# Redesigning a minibinder for holo-[acyl-carrier-protein] synthase

The target is holo-[acyl-carrier-protein] synthase from an unclassified Oleiphilus.

Target sequence: MTVKGIGNDLVEIQRIARSLERYGERFAKRILSPNEFDSFLESNRPDNFLAKRFAVKEAVSKALGTGVSQGITWHDIELAHSVSGQPVAVLHQKAKLKMEEMGAETIHISLSDESGLVSAFAVLS

Starting binder sequence: GLSEDVQELIDARRGDLPGWLFLAIEMLGETYASDEQLREFLEENRDATPEELYDAKEAFADEMERERNQ

All structures and outcomes below are computed predictions, plausible but not verified by measurement.

## Step 1: Leu28Tyr and Glu30Tyr

This variant is predicted to bind far less tightly than its parent, the best design so far, which here is the starting binder.

Both changes lie in binder helix 2, where Leu28 grazes target Tyr23 and Glu30 forms a salt bridge with target Arg30. The tyrosines add bulk and remove that charge pair. The variant has no reliable modelled pose, so the cause stays open, and the parent is kept.

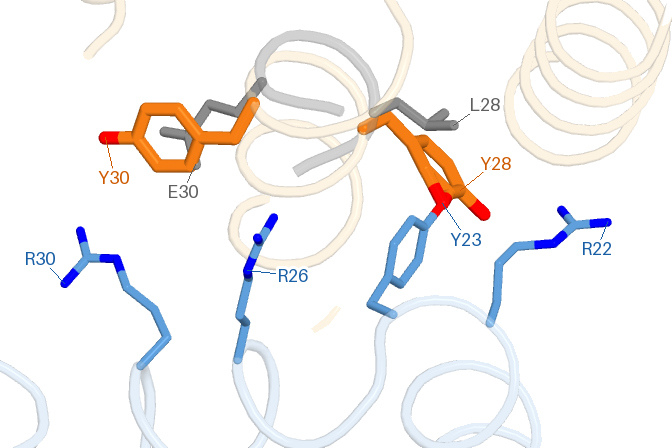
Glu30Tyr and Leu28Tyr, with old side chains in gray, new ones in orange, and target Arg22, Tyr23, Arg26 and Arg30 in blue. Here and below, any dashes link polar atoms that lie close in one sampled model; the text follows the consensus of the predictions, so the two can differ.

## Step 2: Leu23Tyr and Tyr54Gln

What these changes do to predicted binding is weaken it sharply.

In the parent, Leu23 of helix 2 nestles against target Phe27, Arg30 and Ile31, while Tyr54 of helix 4 rests on target Arg15. A rigid, hydroxyl-tipped ring may fit poorly in leucine's place, and glutamine offers the arginine less surface. No dependable pose emerges to test either idea, and both changes are dropped.

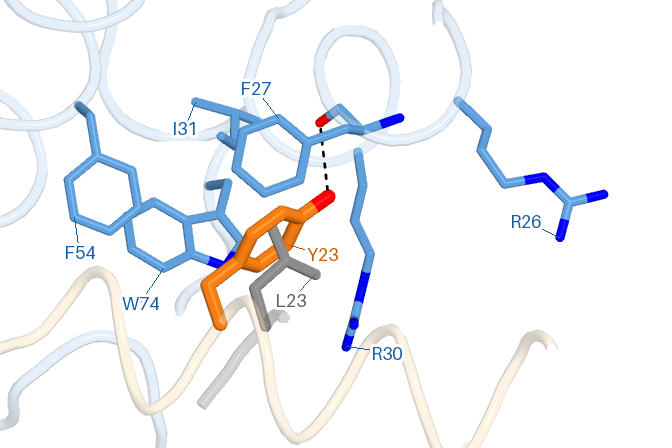
Leu23Tyr among target Phe27, Arg30, Ile31, Phe54 and Trp74.

## Step 3: Leu23Tyr and Met27Ser

In the model, this pair appears to compromise binding severely.

Binder Met27, one helical turn from Leu23, lies against target Tyr23, Arg26, Phe27 and Arg30. Serine is probably too short and polar to fill that space. However, the variant cannot be placed with confidence, and Leu23Tyr may share the blame. The parent stays.

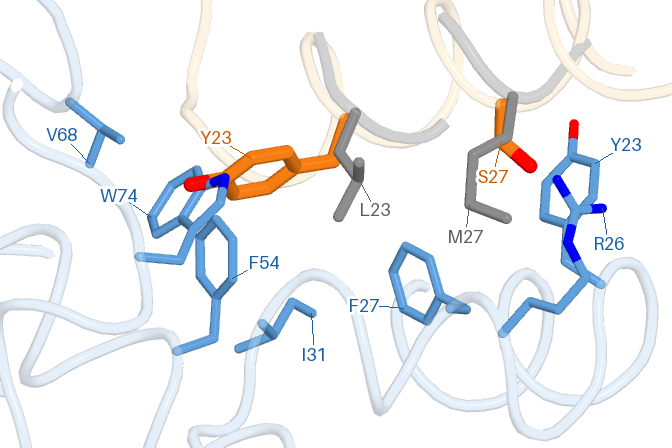
Leu23Tyr and Met27Ser laid onto the parent's pose, near target Tyr23, Arg26, Phe27 and Ile31.

## Step 4: Leu23Glu and Tyr54Asp

For these two changes, computed binding is much lower.

Acids might seem suited to target Arg30 and Arg15, but the parent meets those arginines here by packing. Burying glutamate beside target Phe27 and Ile31 would be costly, and aspartate lacks tyrosine's broad face. This remains inference, since the pose is uncertain. Neither change is kept.

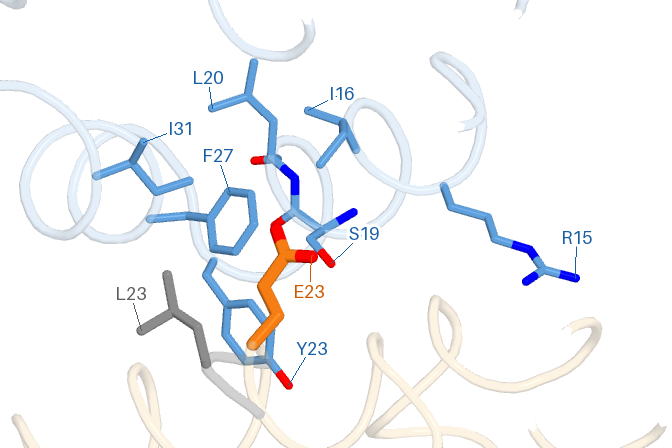
Leu23Glu laid onto the parent's pose, with target Ile16, Tyr23, Phe27 and Ile31.

## Step 5: Leu28Ala and Asp62Glu

This variant is expected to bind less avidly than the parent.

Binder Leu28 only brushes target Tyr23, whereas Asp62 in helix 4 pairs with target Arg18 and Arg22. Glutamate keeps the charge but extends it by one carbon, which could upset that geometry, and alanine gives up nonpolar surface. Without a trustworthy pose, neither explanation can be checked. The pair is set aside.

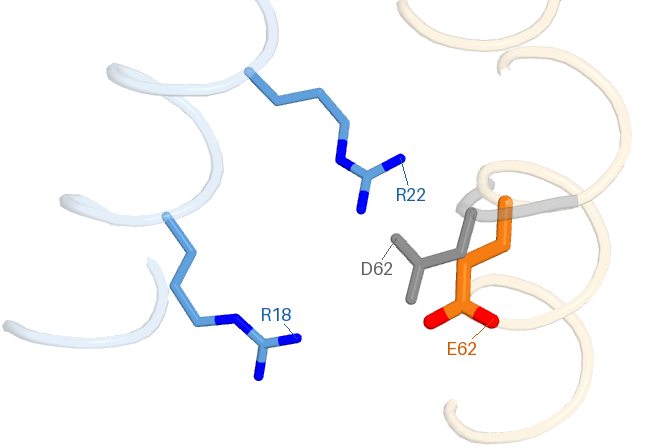
Asp62Glu beside target Arg18 and Arg22.

## Step 6: Met27Ala and Asp62Glu

The binder with these changes is predicted to hold the target far less tightly than the parent, which is retained.

Again the pose is unresolved. Asp62Glu is shared with the previous step, so the larger loss suggests that binder Met27 matters more than Leu28. That fits methionine's extensive packing along the target helix bearing Tyr23, Arg26, Phe27 and Arg30.

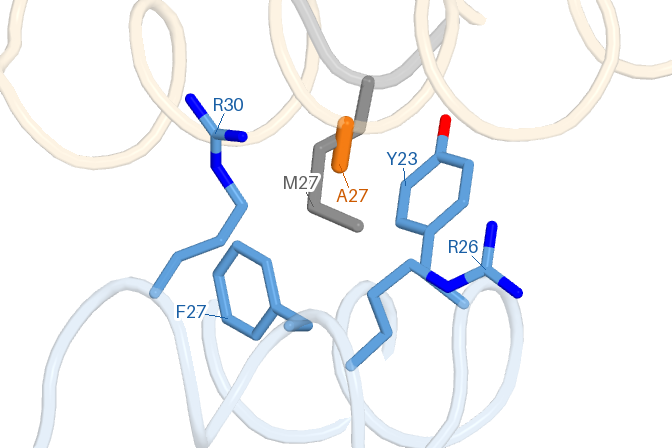
Met27Ala facing target Tyr23, Arg26, Phe27 and Arg30.

## Step 7: Glu51Gln and Glu58Arg

The modelled effect of this pair is to weaken binding.

On binder helix 4, Glu51 forms a salt bridge with target Arg15, and Glu58 does so with target Arg18 and Arg22. Afterwards, Gln51 hardly reaches its partner and Arg58 finds no stable contact. Binder Tyr54 trades packing on target Arg15 for a hydrogen bond to Arg18, while binder Gly19 and Trp20 lose contact with target Glu58 and Ile16, respectively. Lost charge complementarity is the likely cause, and the parent stands.

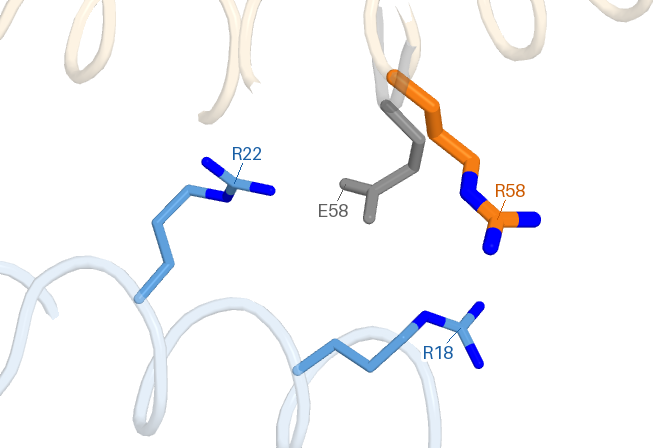
Binder Glu58Arg with target Arg18 and Arg22.

## Step 8: Arg14Trp, Leu23Tyr and Leu28Phe

By prediction, these changes appear to impair binding greatly.

Arg14 in binder helix 1 donates a hydrogen bond to the backbone of target Val68 and touches Ser69. Tryptophan may not reproduce this, and the new rings on helix 2 may crowd the interface. No convincing pose results, and all three are discarded. Leu23Tyr is suspect by recurrence, though it has not been tested alone.

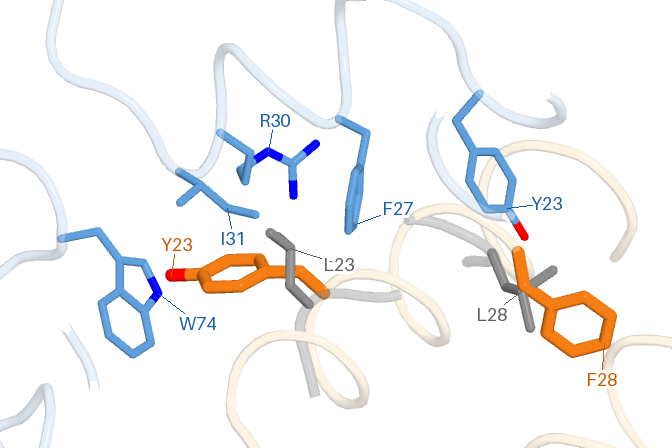
Leu23Tyr and Leu28Phe near target Tyr23, Phe27, Arg30, Ile31 and Trp74.

## Step 9: Thr31Met and Lys57Gln

This variant is expected to bind more avidly than the parent.

Thr31 in binder helix 2 touches target Tyr23 and hydrogen-bonds to Arg26; methionine instead packs against both. In helix 4, Lys57 holds a positive charge close to target Arg22, whereas neutral Gln57 just grazes target Tyr23. Added packing, relieved repulsion or both could explain the gain, although binder Tyr32 stops leaning on target Arg22. This design becomes the parent.

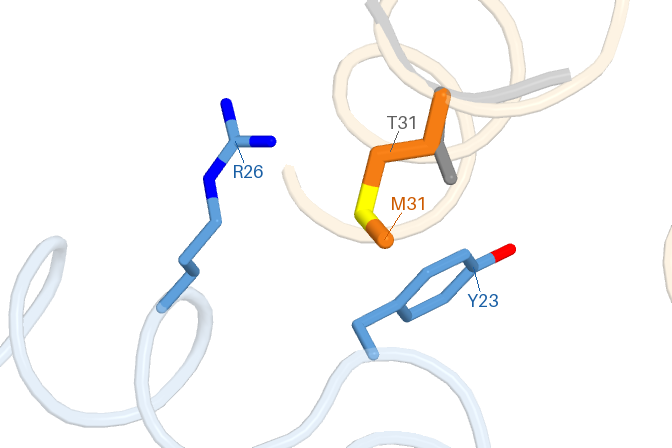
Thr31Met against target Tyr23 and Arg26.

## Step 10: Trp20Leu and Leu23Met

With these helix 2 changes, the binder is predicted to bind more tightly than the parent.

Binder Leu20 keeps tryptophan's contacts with target Arg15, Ile16 and Phe54 and adds Phe27. Binder Met23 retains target Phe27, Arg30 and Ile31 and also reaches Phe54 and Trp74. Its flexible, nonpolar chain may follow this aromatic surface in a way that tyrosine or glutamate cannot. Either change could be responsible, and both carry forward.

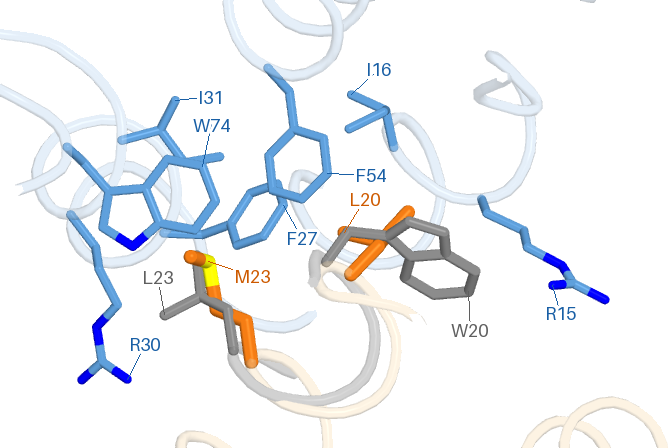
Trp20Leu and Leu23Met among target Arg15, Ile16, Phe27, Ile31, Phe54 and Trp74.

## Step 11: Met27Glu and Ala61Trp

What this pair does to computed binding is reduce it steeply.

Glutamate puts a charge where binder Met27 packs against target Tyr23 and Phe27, and the neighbouring arginines may not compensate. In helix 4, Ala61 sits against target Arg22 and hydrogen-bonds to it through the backbone, perhaps leaving little room for tryptophan. The variant's placement is unreliable, and the parent is unchanged.

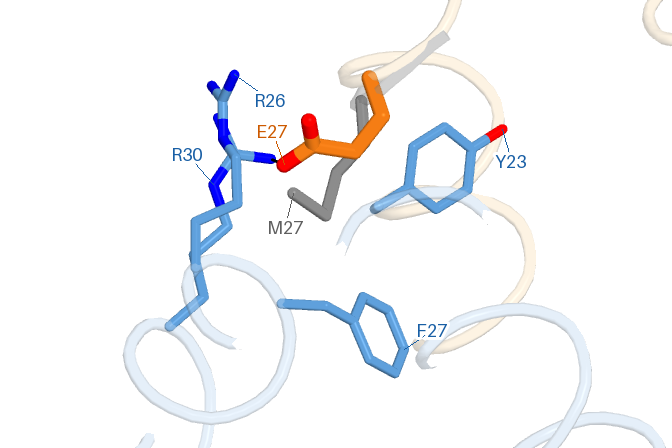
Met27Glu beside target Tyr23, Arg26, Phe27 and Arg30.

## Step 12: Gly19Ile, Leu20Trp and Glu30Tyr

In the model, this trio appears to boost binding.

Binder Ile19 keeps glycine's backbone hydrogen bond to target Glu58 and adds packing against target Phe54, Glu58 and Trp74. The restored Trp20 gives up target Phe27 but reaches Val11, and Tyr30 replaces the salt bridge to target Arg30 with packing. Elsewhere, binder Leu28 settles onto target Tyr23, while Met23 leaves target Phe27.

Filling the space beside glycine is a plausible benefit, but it is not isolated. Glu30Tyr, part of the losing pair in step 1, is at least tolerated here. All three enter the parent.

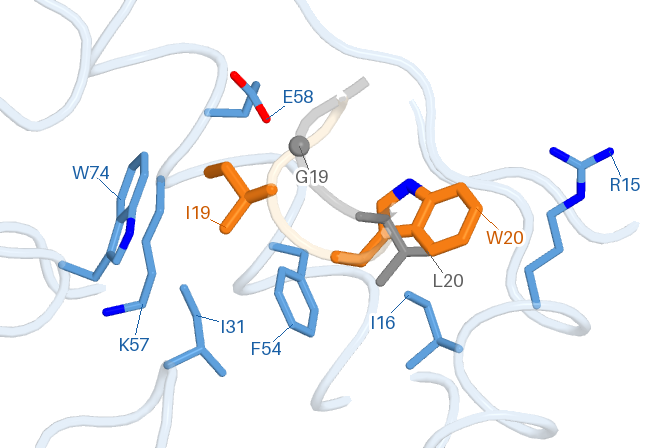
Leu20Trp and Gly19Ile with target Arg15, Ile16, Phe54, Glu58 and Trp74.

## Step 13: Pro18Lys and Arg68Ala

For this pair, predicted binding is higher.

Pro18, in the binder loop before helix 2, scarcely meets target Glu58. Lysine reaches a target strand, forming a salt bridge with Asp9 and a hydrogen bond to the backbone of Leu10. Binder position 68 in helix 4 has no lasting target contact before or after, so lysine is the likelier contributor, though untested alone. Both are kept.

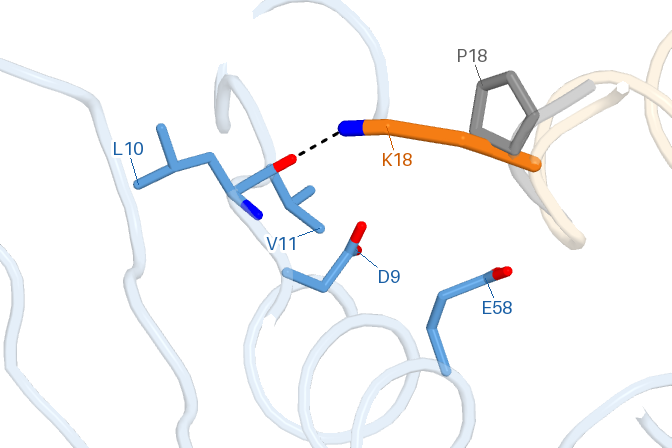
Pro18Lys near target Asp9, Leu10, Val11 and Glu58.

## Step 14: Lys18Met, Glu51Asp and Asp62Glu

This variant is expected to bind far less avidly than the parent.

Methionine resembles lysine in shape but lacks the charged tip that engages target Asp9 and Leu10. The acid swaps preserve charge while altering the reach toward target Arg15, Arg18 and Arg22. With no firm pose, the loss cannot be apportioned, and the variant is dropped.

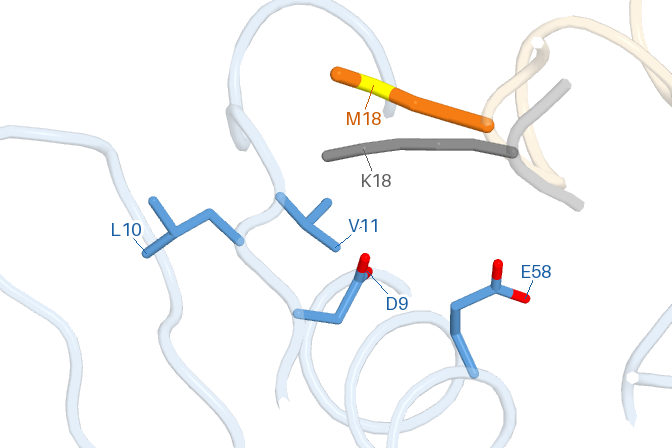
Lys18Met with target Asp9, Leu10, Val11 and Glu58.

## Step 15: Lys18Gly and Glu51Asp

This version is modelled as binding much less tightly than the parent.

Binder Gly18 loses the links to target Asp9 and Leu10 and merely skims target Glu58. The shorter Asp51 no longer holds target Arg15, suggesting that reach matters as well as charge. Binder Trp20 gains hydrogen bonds to target Ser19 and the Arg15 backbone, plus packing on Ser19, but these apparently do not make up the difference. The parent remains.

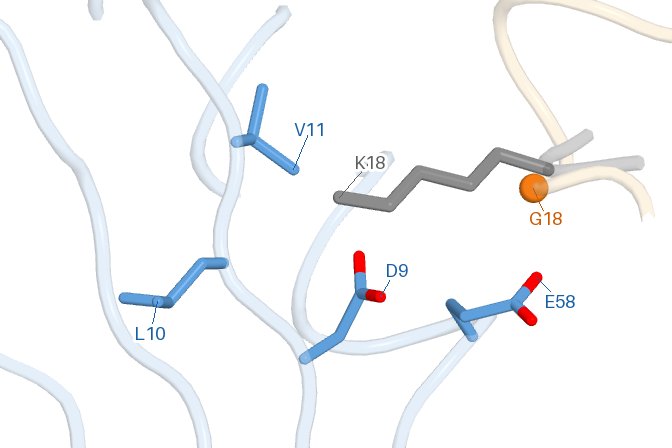
Lys18Gly beside target Asp9, Leu10, Val11 and Glu58.

## Step 16: Glu58Gln and Ala61Ile

The predicted effect of these helix 4 changes is to weaken binding greatly.

Glutamine removes the charge with which binder Glu58 pairs with target Arg18 and Arg22. Branched isoleucine may crowd that same Arg22, and it favors helices less than alanine does. The pose is too uncertain to confirm either reason, and neither change is adopted.

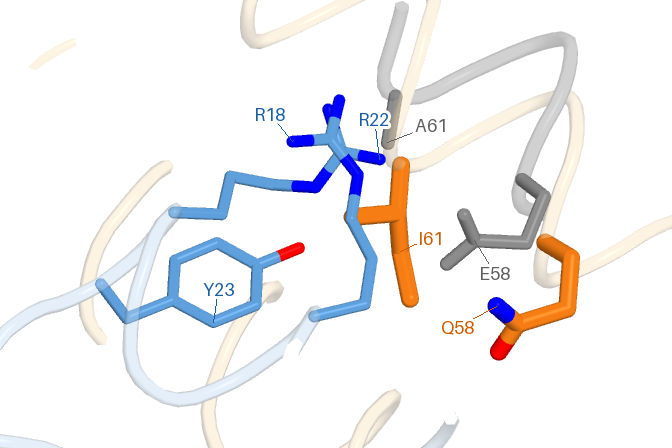
Binder Glu58Gln and Ala61Ile laid onto the parent's pose, with target Arg18, Arg22 and Tyr23.

## Step 17: Lys18Arg and Glu65Asn

As computed, this pair appears to compromise binding heavily.

Arginine retains the positive charge, but its broad tip may not fit where lysine meets target Asp9 and Leu10. In binder helix 4, neutral asparagine cannot reproduce the salt bridge from Glu65 to target Arg22. No credible pose shows which matters more, and the parent is kept.

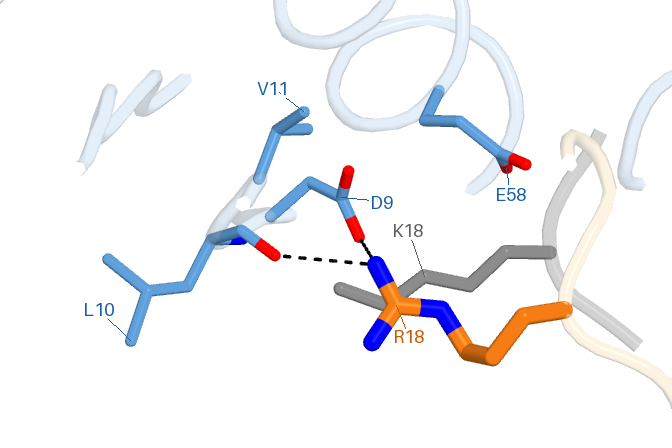
Lys18Arg near target Asp9, Leu10, Val11 and Glu58.

## Step 18: Glu26Leu and Glu51Arg

For these changes, modelled binding is far lower.

Glu26 in binder helix 2 forms a salt bridge with target Arg30, whereas leucine makes no persistent contact. Binder Arg51 replaces attraction to target Arg15 with a nearby like charge, and Met23 loses its packing on target Phe54. The electrostatic losses probably contribute together, and both changes are rejected.

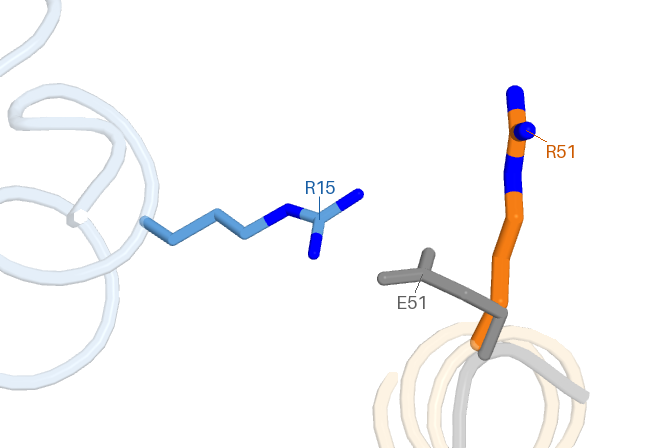
Glu51Arg facing target Arg15.

## The final design

The best design is the one made in step 13: GLSEDVQELIDARRGDLKIWLFMAIEMLGYMYASDEQLREFLEENRDATPEELYDAQEAFADEMEREANQ

It carries Pro18Lys, Gly19Ile, Leu23Met, Glu30Tyr, Thr31Met, Lys57Gln and Arg68Ala, with position 20 back at tryptophan. It is predicted to bind far better than the starting binder, and its interface is modelled with confidence.

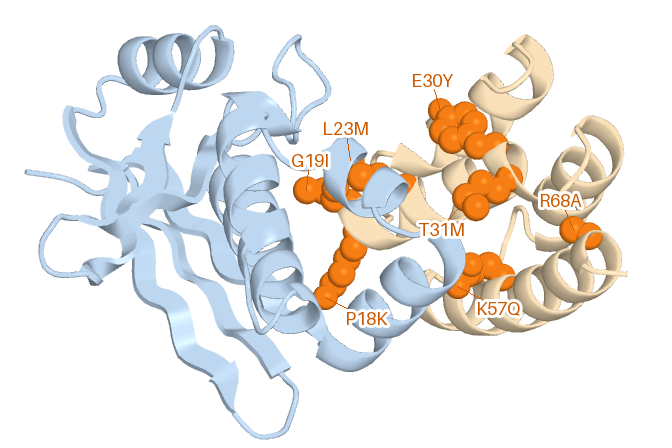
The whole final complex, with the target pale blue, the binder pale orange and side chains that differ from the start as orange spheres.

## What this target wants from a binder

Every step combines changes, so preferences at single positions are inferences.

The predictions favor a largely nonpolar face on binder helix 2. Ile19, Trp20 and Met23 together cover target Ile16, Phe27, Ile31, Phe54 and Trp74, and leucine also appears acceptable at position 20. Binder Met27, Leu28, Met31 and Tyr32 gather around target Tyr23.

Around this core, they favor complementary charges with suitable reach. Binder Lys18 meets target Asp9, Glu26 meets target Arg30, and Glu51 meets target Arg15. Binder Glu58, Asp62 and Glu65 engage the patch formed by target Arg18 and Arg22, alongside a neutral residue at binder position 57 and a small one at 61.

The predictions argue against tyrosine or glutamate at binder position 23, small or charged residues at 27, bulk at 61 and replacing Lys18. They also disfavor neutralizing, reversing or resizing the helix 4 acids that face the target's arginines.